An arginine on one of the target's helices sits at the heart of this binding site, with a hydrophobic patch and a cluster of aspartates nearby. The target is a bacterial polymerase nucleotidyl transferase domain-containing protein, and the binder is a nanobody. All structures and binding effects here come from a model, so experiments might tell a different story.

Target sequence: MISEQTIQQAAHLLGEAAKPAKVILFGSYARGDARESSDLDFLVIEPELRDKFNEMVRLRQVLRPLRVPVDILVYSQEEINQQQGACSTAVYWALREGRVLYDTAH

Starting nanobody: QVQLVESGGGLVQPGGSLRLSCVASGFTLPGDSIKFMGWFRQAPGKEREGLSLIYWRLNGLTSYSDSVKGRFTISRDNAKNTVYLQMNSLKPEDTAVYYCVALRFVGGGNDEYWGQGTQVTVSS

Predicted structure:
């Protein structure tokens, strides 16, 4: 199981690399039902993005030294604001059930 | 070693369509886990641009850049270890080398793999 200390460290690394940004933990670690094989799931929200897919690749590289299995979603604030009809998506559940671990969007 | 091989590029007229394929091989190690696959492109003299991704987890979430949303569709065939990019309503601005990417977690590391690319040219 990935420790809370490692989770906080990962969120901090993502936040510092992406700032200004909000970093939300979601999935099994956020729900409290994680298993040994569970991934960390992060949603990273940035006020503006040039290319969310290049950013996601960059952010995965930032976490490489931690050697933990991770899924990272990256979206602009505008894209998050426009979430319509997506009740079953990972983004929807991250916004409803996620834990905000880093927030420097302000 | 994971290898990604793109195919399906070529010359097409504006308004035409192409379907790119990316075949992934080399998943022979215990614990190999693809996190997502997707498509990027790069035109001469421009920065690499991300187009679309499909996640292996997250209920197969797909995502698109605004530049291709509504025109391009990503899909996968797990039995063939293949990801596709259906490109419709092609414009001269879509001329680029198209790269397949895969990101995976294996042996405690996060790794990224890129294909060699396939040329797409949209011209009259």
């Amino acid at each position: 199981m990935i420790s809370e200390q490692t989770i906080q460290q990962a969120a901090h690394l993502l936040g510092e690399a992406a700032k200004p940004a909000k970093v939300i933990l979601f999935g099994s670690y956020a729900r409290g039902d994680a298993r040994e094989s569970s991934d960390l799931d992060f949603l990273v929200i940035e006020p503006e993005l040039r290319d969310k897919f290049n950013e996601m690749v960059r952010l995965r590289q930032v976490l490489r030294p931690l050697r933990v299995p991770v899924d990272i979603l990256v979206y602009s604030q505008e894209e998050i604001n426009q979430q319509q009809g997506a009740c079953s998506t990972a983004v929807y559940w991250a916004l409803r059930e996620g834990r905000v671990l880093y927030d420097t969007a302000h | 070693q994971v290898q990604l091989v793109e195919s399906g590029g070529g010359l097409v007229q504006p308004g035409g369509s192409l379907r790119l394929s990316c075949v992934a091989s080399g998943f022979t190690l215990p614990g190999d886990s693809i996190k997502f696959m997707g498509w990027f492109r790069q035109a001469p003299g421009k920065e690499r641009e991300g187009l679309s991704l499909i996640y292996w987890r997250l209920n197969g979430l797909t995502s698109y850049s605004d530049s291709v949303k509504g025109r391009f569709t990503i899909s996968r065939d797990n039995a063939k270890n293949t990801v596709y990019l259906q490109m419709n309503s092609l414009k001269p601005e879509d001329t680029a080398v198209y790269y397949c990417v895969a990101l995976r977690f294996v042996g405690g590391g996060n790794d990224e793999y890129w294909g060699q690319g396939t040329q797409v040219t949209v011209s009259s």

Numbering runs sequentially along each chain, with no antibody scheme. The central arginine is the target's R60, and the nanobody's K35, F36 and L103 start out resting against it. Each round makes one replacement in the best design so far.

What happens when L53Y puts an aromatic ring into the nanobody's CDR2 loop?

Prediction: L53Y is expected to diminish binding. Tyrosine lies against the target's F53 and M56, as leucine does, but the binder's L58 loses touch with target L73. The larger side chain may disturb the neighbouring packing.

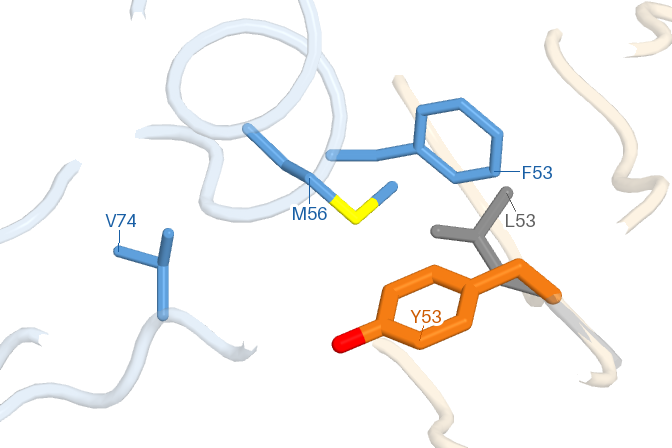
L53Y beside target F53, M56 and V74, with the old side chain gray, the new one orange and target residues blue. These views use one predicted model apiece and draw its polar contacts as dashes; the text counts only contacts that most of the models share.

How does the acidic replacement Y55E fare in the same loop?

Prediction: With Y55E, the modelled interface deteriorates sharply. Tyrosine rests on target L73, whereas the glutamate variant cannot be placed reliably on the target. One plausible cause is the arrival of a negative charge beside a hydrophobic surface and the target's acidic D71.

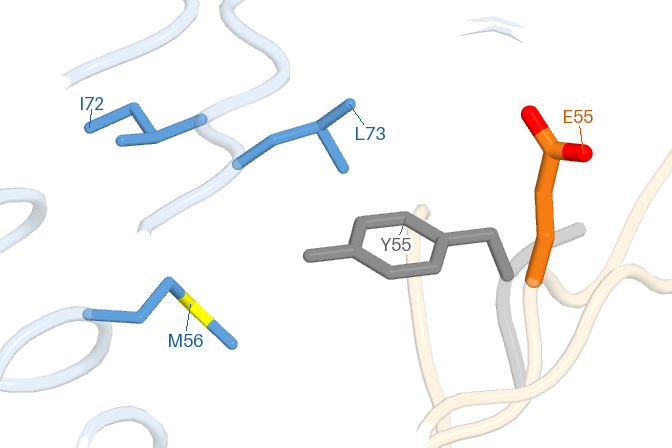
Y55E laid onto the earlier design's pose, with target M56, I72 and L73.

What does R57Q, which removes a positive charge from CDR2, do?

Prediction: R57Q is predicted to diminish binding greatly. Arginine forms salt bridges with the target's aspartate cluster, D39, D41 and D71, and with glutamine no dependable binding arrangement emerges. A shorter, neutral side chain probably complements this acidic patch poorly.

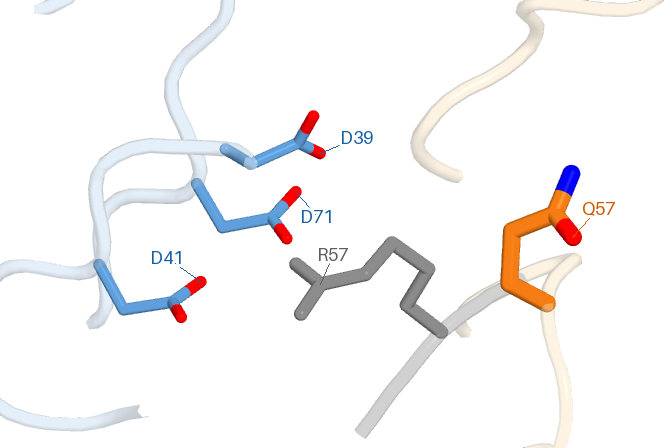
R57Q overlaid on the earlier pose, near target D39, D41 and D71.

And R57K, which keeps the charge but changes its shape?

Prediction: R57K also makes the modelled interface deteriorate severely. Where arginine engages the aspartates, lysine leaves the nanobody's placement uncertain. Charge alone seems insufficient, perhaps because arginine's flat guanidinium group can donate hydrogen bonds across a wider span than lysine's amine.

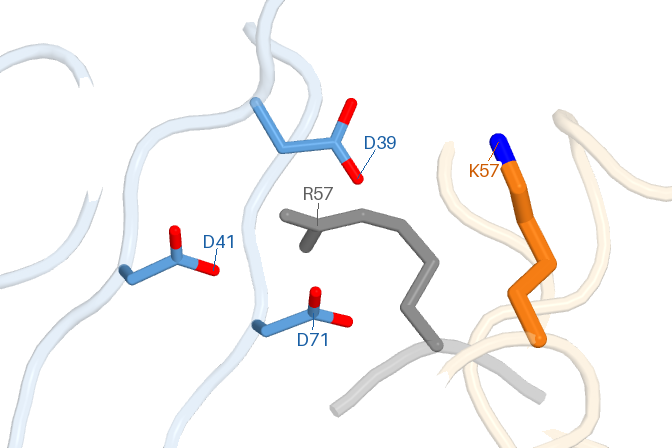
R57K set on the earlier pose, with target D39, D41 and D71.

What follows when L61G removes a side chain from CDR2?

Prediction: A large drop in computed binding follows L61G. Leucine covers L73 on a target strand, and the glycine variant finds no convincing fit. Lost hydrophobic contact and a more flexible backbone could both contribute.

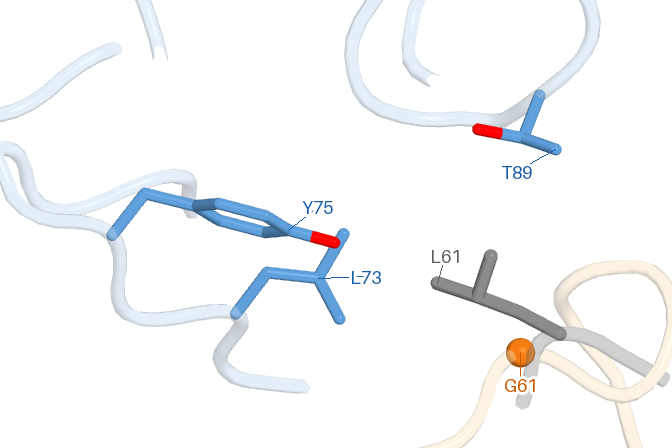
L61G alongside target L73, Y75 and T89.

What if L61N puts a polar side chain of similar size there?

Prediction: The modelled interface deteriorates greatly with L61N too. No trustworthy arrangement replaces the one with leucine against target L73, which suggests that this position needs hydrophobic character as well as volume. The starting nanobody remains the best design so far.

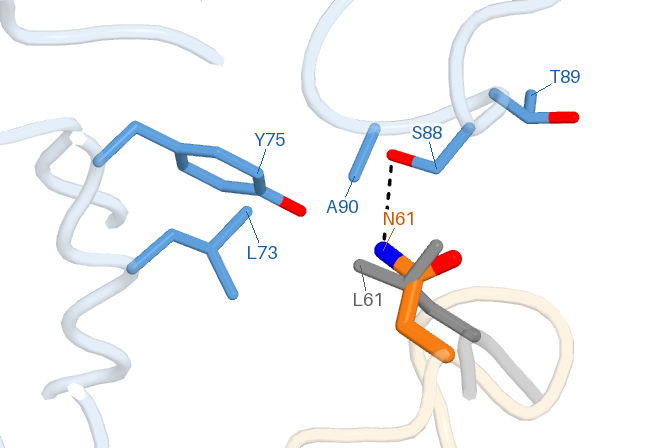
L61N among target L73, Y75, S88, T89 and A90.

Over in CDR3, what is the effect of G109E?

Prediction: G109E is predicted to boost binding. Glycine has no lasting contact with the target, while glutamate reaches R67 on a target loop and forms a salt bridge. An acid appears well suited to this basic part of the site, and the replacement is carried forward.

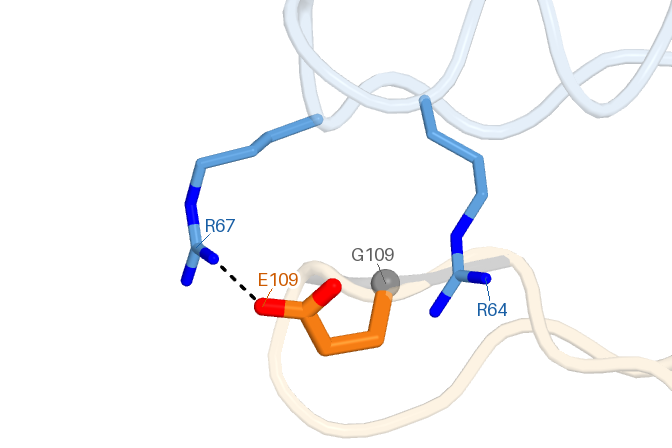
G109E with the target's R64 and R67.

How does R104V, a change from long and charged to short and branched, affect CDR3?

Prediction: The modelled interface improves with R104V, which joins G109E in the best design so far. Either residue makes a backbone hydrogen bond to target R60, so the differences lie elsewhere. The binder's E109 now leans on target R64, its N110 hydrogen-bonds to the backbone of target V70, and its E112 meets target V57, although its L103 leaves target M56. Removing a positive charge near the target's arginines may let the loop settle closer.

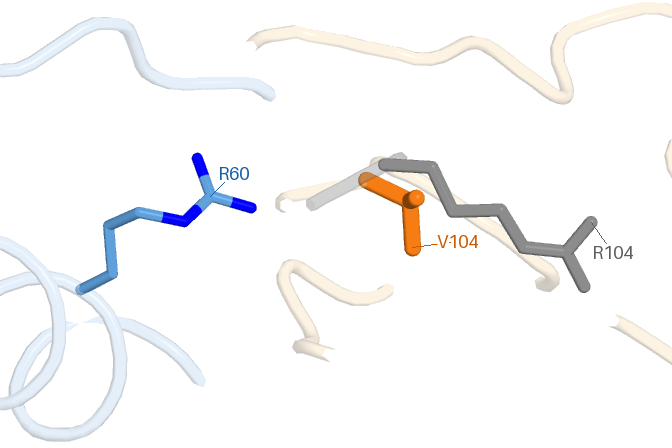
R104V next to the target's R60.

What comes of exchanging a CDR3 acid for an aromatic ring with E112F?

Prediction: E112F is predicted to diminish binding. Phenylalanine keeps glutamate's contact with target V57 and Q61 and adds R60, but gives up the hydrogen bond to Q61. The binder's V104 and G107 lose their backbone hydrogen bonds to target R60 and R67, respectively, and its F105 slips off R67. The ring may displace CDR3, at a cost that renewed contact between binder L58 and target L73 does not offset.

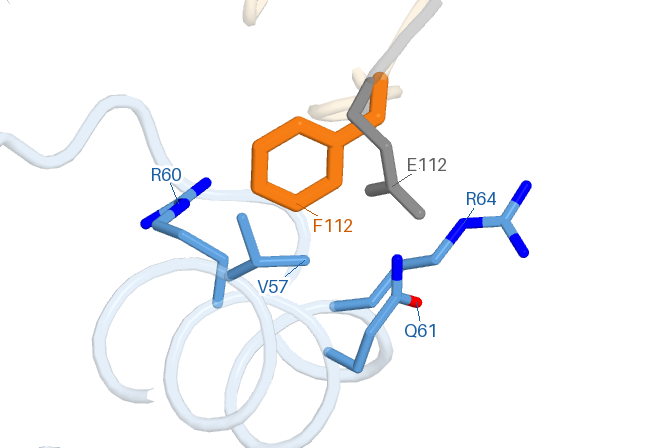
E112F amid target V57, R60, Q61 and R64.

Back in CDR2, how does the small, neutral replacement Y55N compare?

Prediction: Y55N leaves expected binding about the same and is not kept. In the best design so far, tyrosine lies against target D71 and L73, whereas asparagine makes no persistent contact. Binder L103 regains target M56, while binder S63 loses its hydrogen bond to target K52. The ring seems dispensable, pointing to charge as the trouble with Y55E.

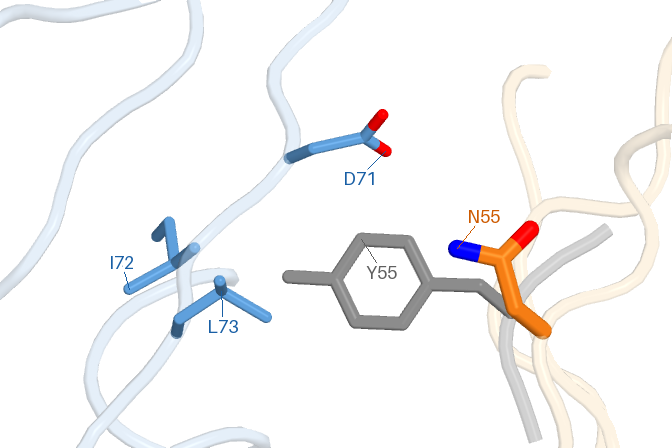
Y55N beside target D71, I72 and L73.

What does another acid in CDR3, G108E, do?

Prediction: The modelled interface holds level with G108E, so glycine stays. Glycine only grazes target R67 and glutamate forms a salt bridge with it, but binder R57 loses its bridge to target D41. Since the binder's E109 already pairs with R67, another partner may add little.

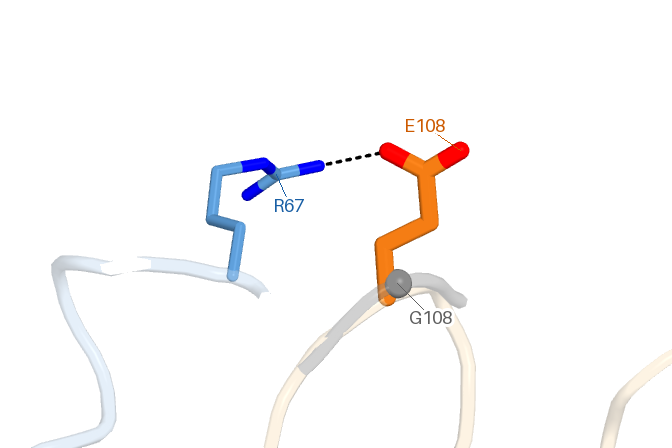
G108E and the target's R67.

What happens when E112N shortens that CDR3 side chain and removes its charge?

Prediction: E112N makes little difference to computed binding and is set aside. Glutamate's contacts with target V57 and Q61 give way to a hydrogen bond with R60, while the binder's F40 and W114 take up contact with V57. This position apparently accepts a modest polar residue more readily than a bulky ring.

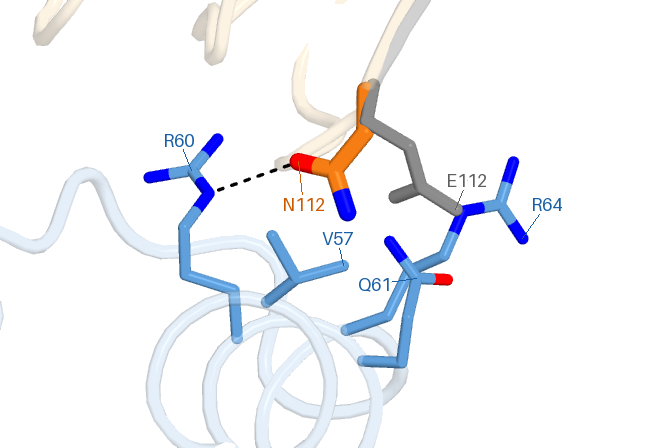
E112N near target V57, R60, Q61 and R64.

How does CDR3 respond to the larger ring of F105W?

Prediction: With F105W, modelled binding is essentially unchanged, and phenylalanine is retained. Both rings lie along the target's R67, V68 and P69, though binder E109 no longer rests against target R64. The extra ring area finds no new partner.

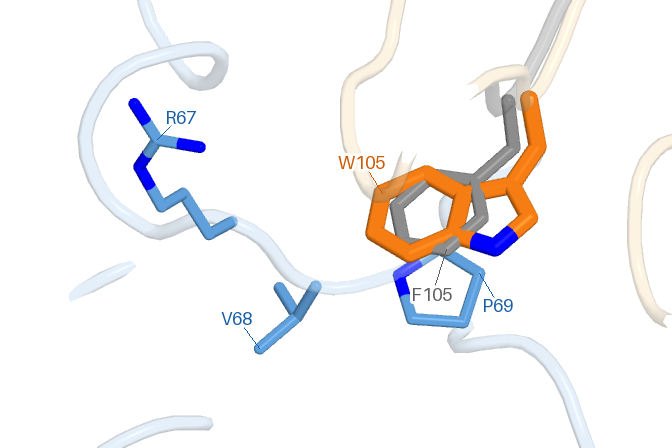
F105W along target R67, V68 and P69.

What about N110Y, which trades a small CDR3 amide for a ring?

Prediction: N110Y causes the modelled interface to deteriorate. Asparagine touches target R60 and hydrogen-bonds to the backbone of V68 and V70. Tyrosine gives up those bonds, lying against target R60, V68 and P69 with a backbone hydrogen bond to R64. Binder L58 regains target L73, but binder E109 loses its packing on R64, and the backbone bonds from binder V104 and G107 disappear. As with E112F, bulk may push the loop out of position.

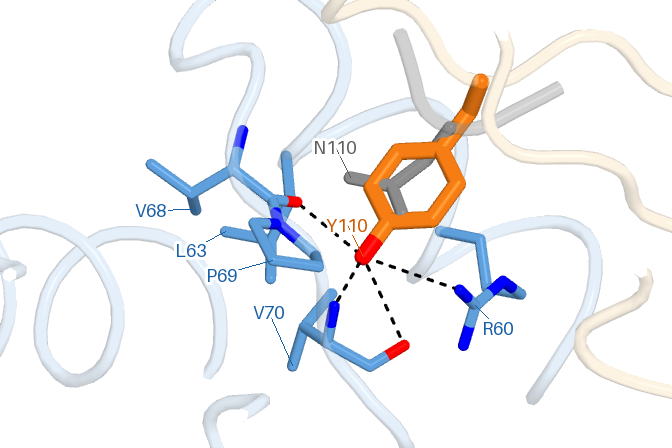
N110Y among target R60, L63, V68, P69 and V70.

What is the result of Y55L, a nonaromatic, hydrophobic replacement in CDR2?

Prediction: Y55L is expected to leave binding much as it is, and tyrosine stays. Leucine merely brushes target D71, where tyrosine contacts both D71 and L73. Again, an uncharged substitute is tolerated despite making less contact.

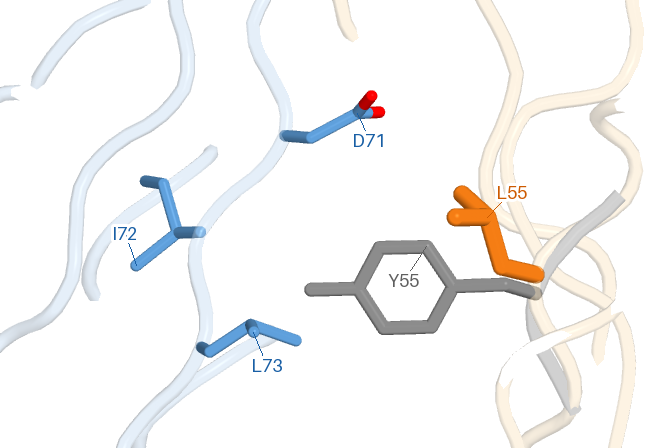
Y55L with target D71, I72 and L73.

How does N110D, from amide to acid at nearly the same size, turn out?

Prediction: The modelled interface is about as good with N110D as without, so it is not adopted. Aspartate forms a salt bridge with target R60 in place of asparagine's bonds to the target backbone. Meanwhile, binder L53 loses target M56, and binder R57 loses its bridges to target D41 and D71. Gains and losses may cancel.

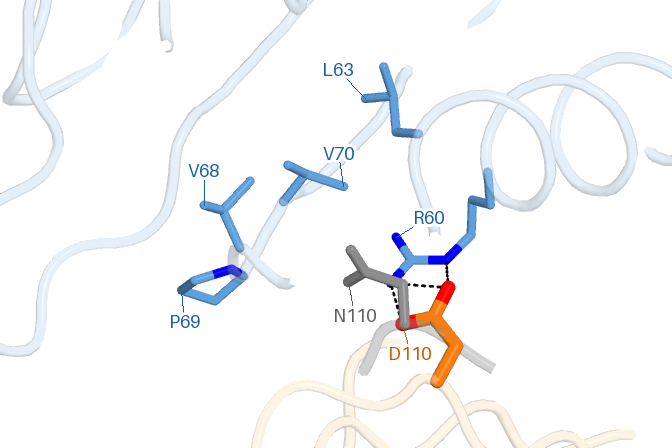
N110D beside target R60, L63, V68, P69 and V70.

What happens when L103G removes a side chain near the start of CDR3?

Prediction: L103G is predicted to boost binding and is kept. Leucine presses against target R60, which glycine scarcely reaches. Elsewhere, binder K35 gains packing on target D39 and binder L58 on target D71 and L73, while binder R57 gives up its bridges to D41 and D71. The local contacts do not explain the gain, though the freed space may let the nanobody seat itself differently.

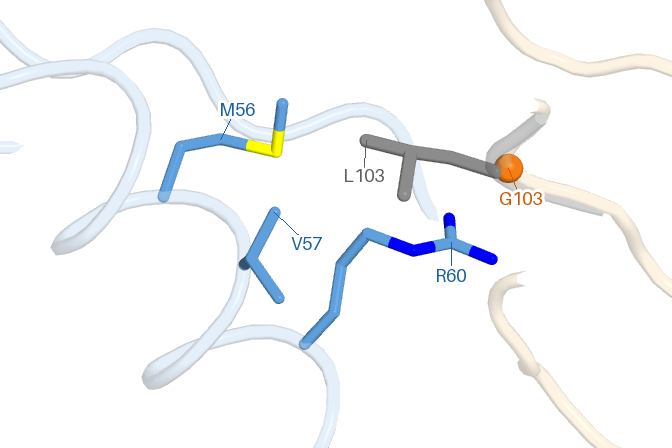
L103G near target M56, V57 and R60.

The best design overall carries L103G, R104V and G109E. It is predicted to bind far better than the start, and its interface is modelled with confidence.

Final nanobody: QVQLVESGGGLVQPGGSLRLSCVASGFTLPGDSIKFMGWFRQAPGKEREGLSLIYWRLNGLTSYSDSVKGRFTISRDNAKNTVYLQMNSLKPEDTAVYYCVAGVFVGGENDEYWGQGTQVTVSS

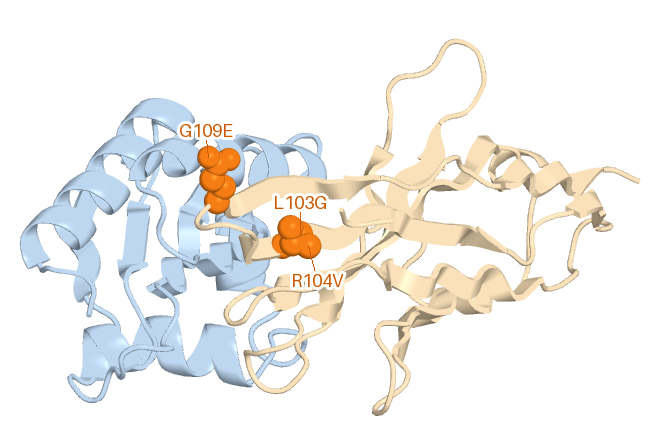
The whole final complex, with the target pale blue, the binder pale orange and side chains that differ from the start as orange spheres.

What does this target want from a binder?

In CDR2, the predictions favor arginine at 57, facing target D39, and leucine at 61, against target L73. Every replacement tried at either position is very costly. Leucine is preferred to tyrosine at binder position 53, on target F53 and M56, while binder position 55 accepts tyrosine, asparagine or leucine. The nanobody's K35, F36 and several framework residues also contact the target, but no round tests them.

In CDR3, the predictions favor glutamate at 109 for target R64 and R67, valine over arginine at 104, and glycine over leucine at 103. Phenylalanine or tryptophan serves at binder position 105, and modest polar or acidic side chains suit 110 and 112. The predictions argue against an acid at 55, and against rings at 110 and 112, which cost the loop backbone hydrogen bonds to the target's R60 and R67.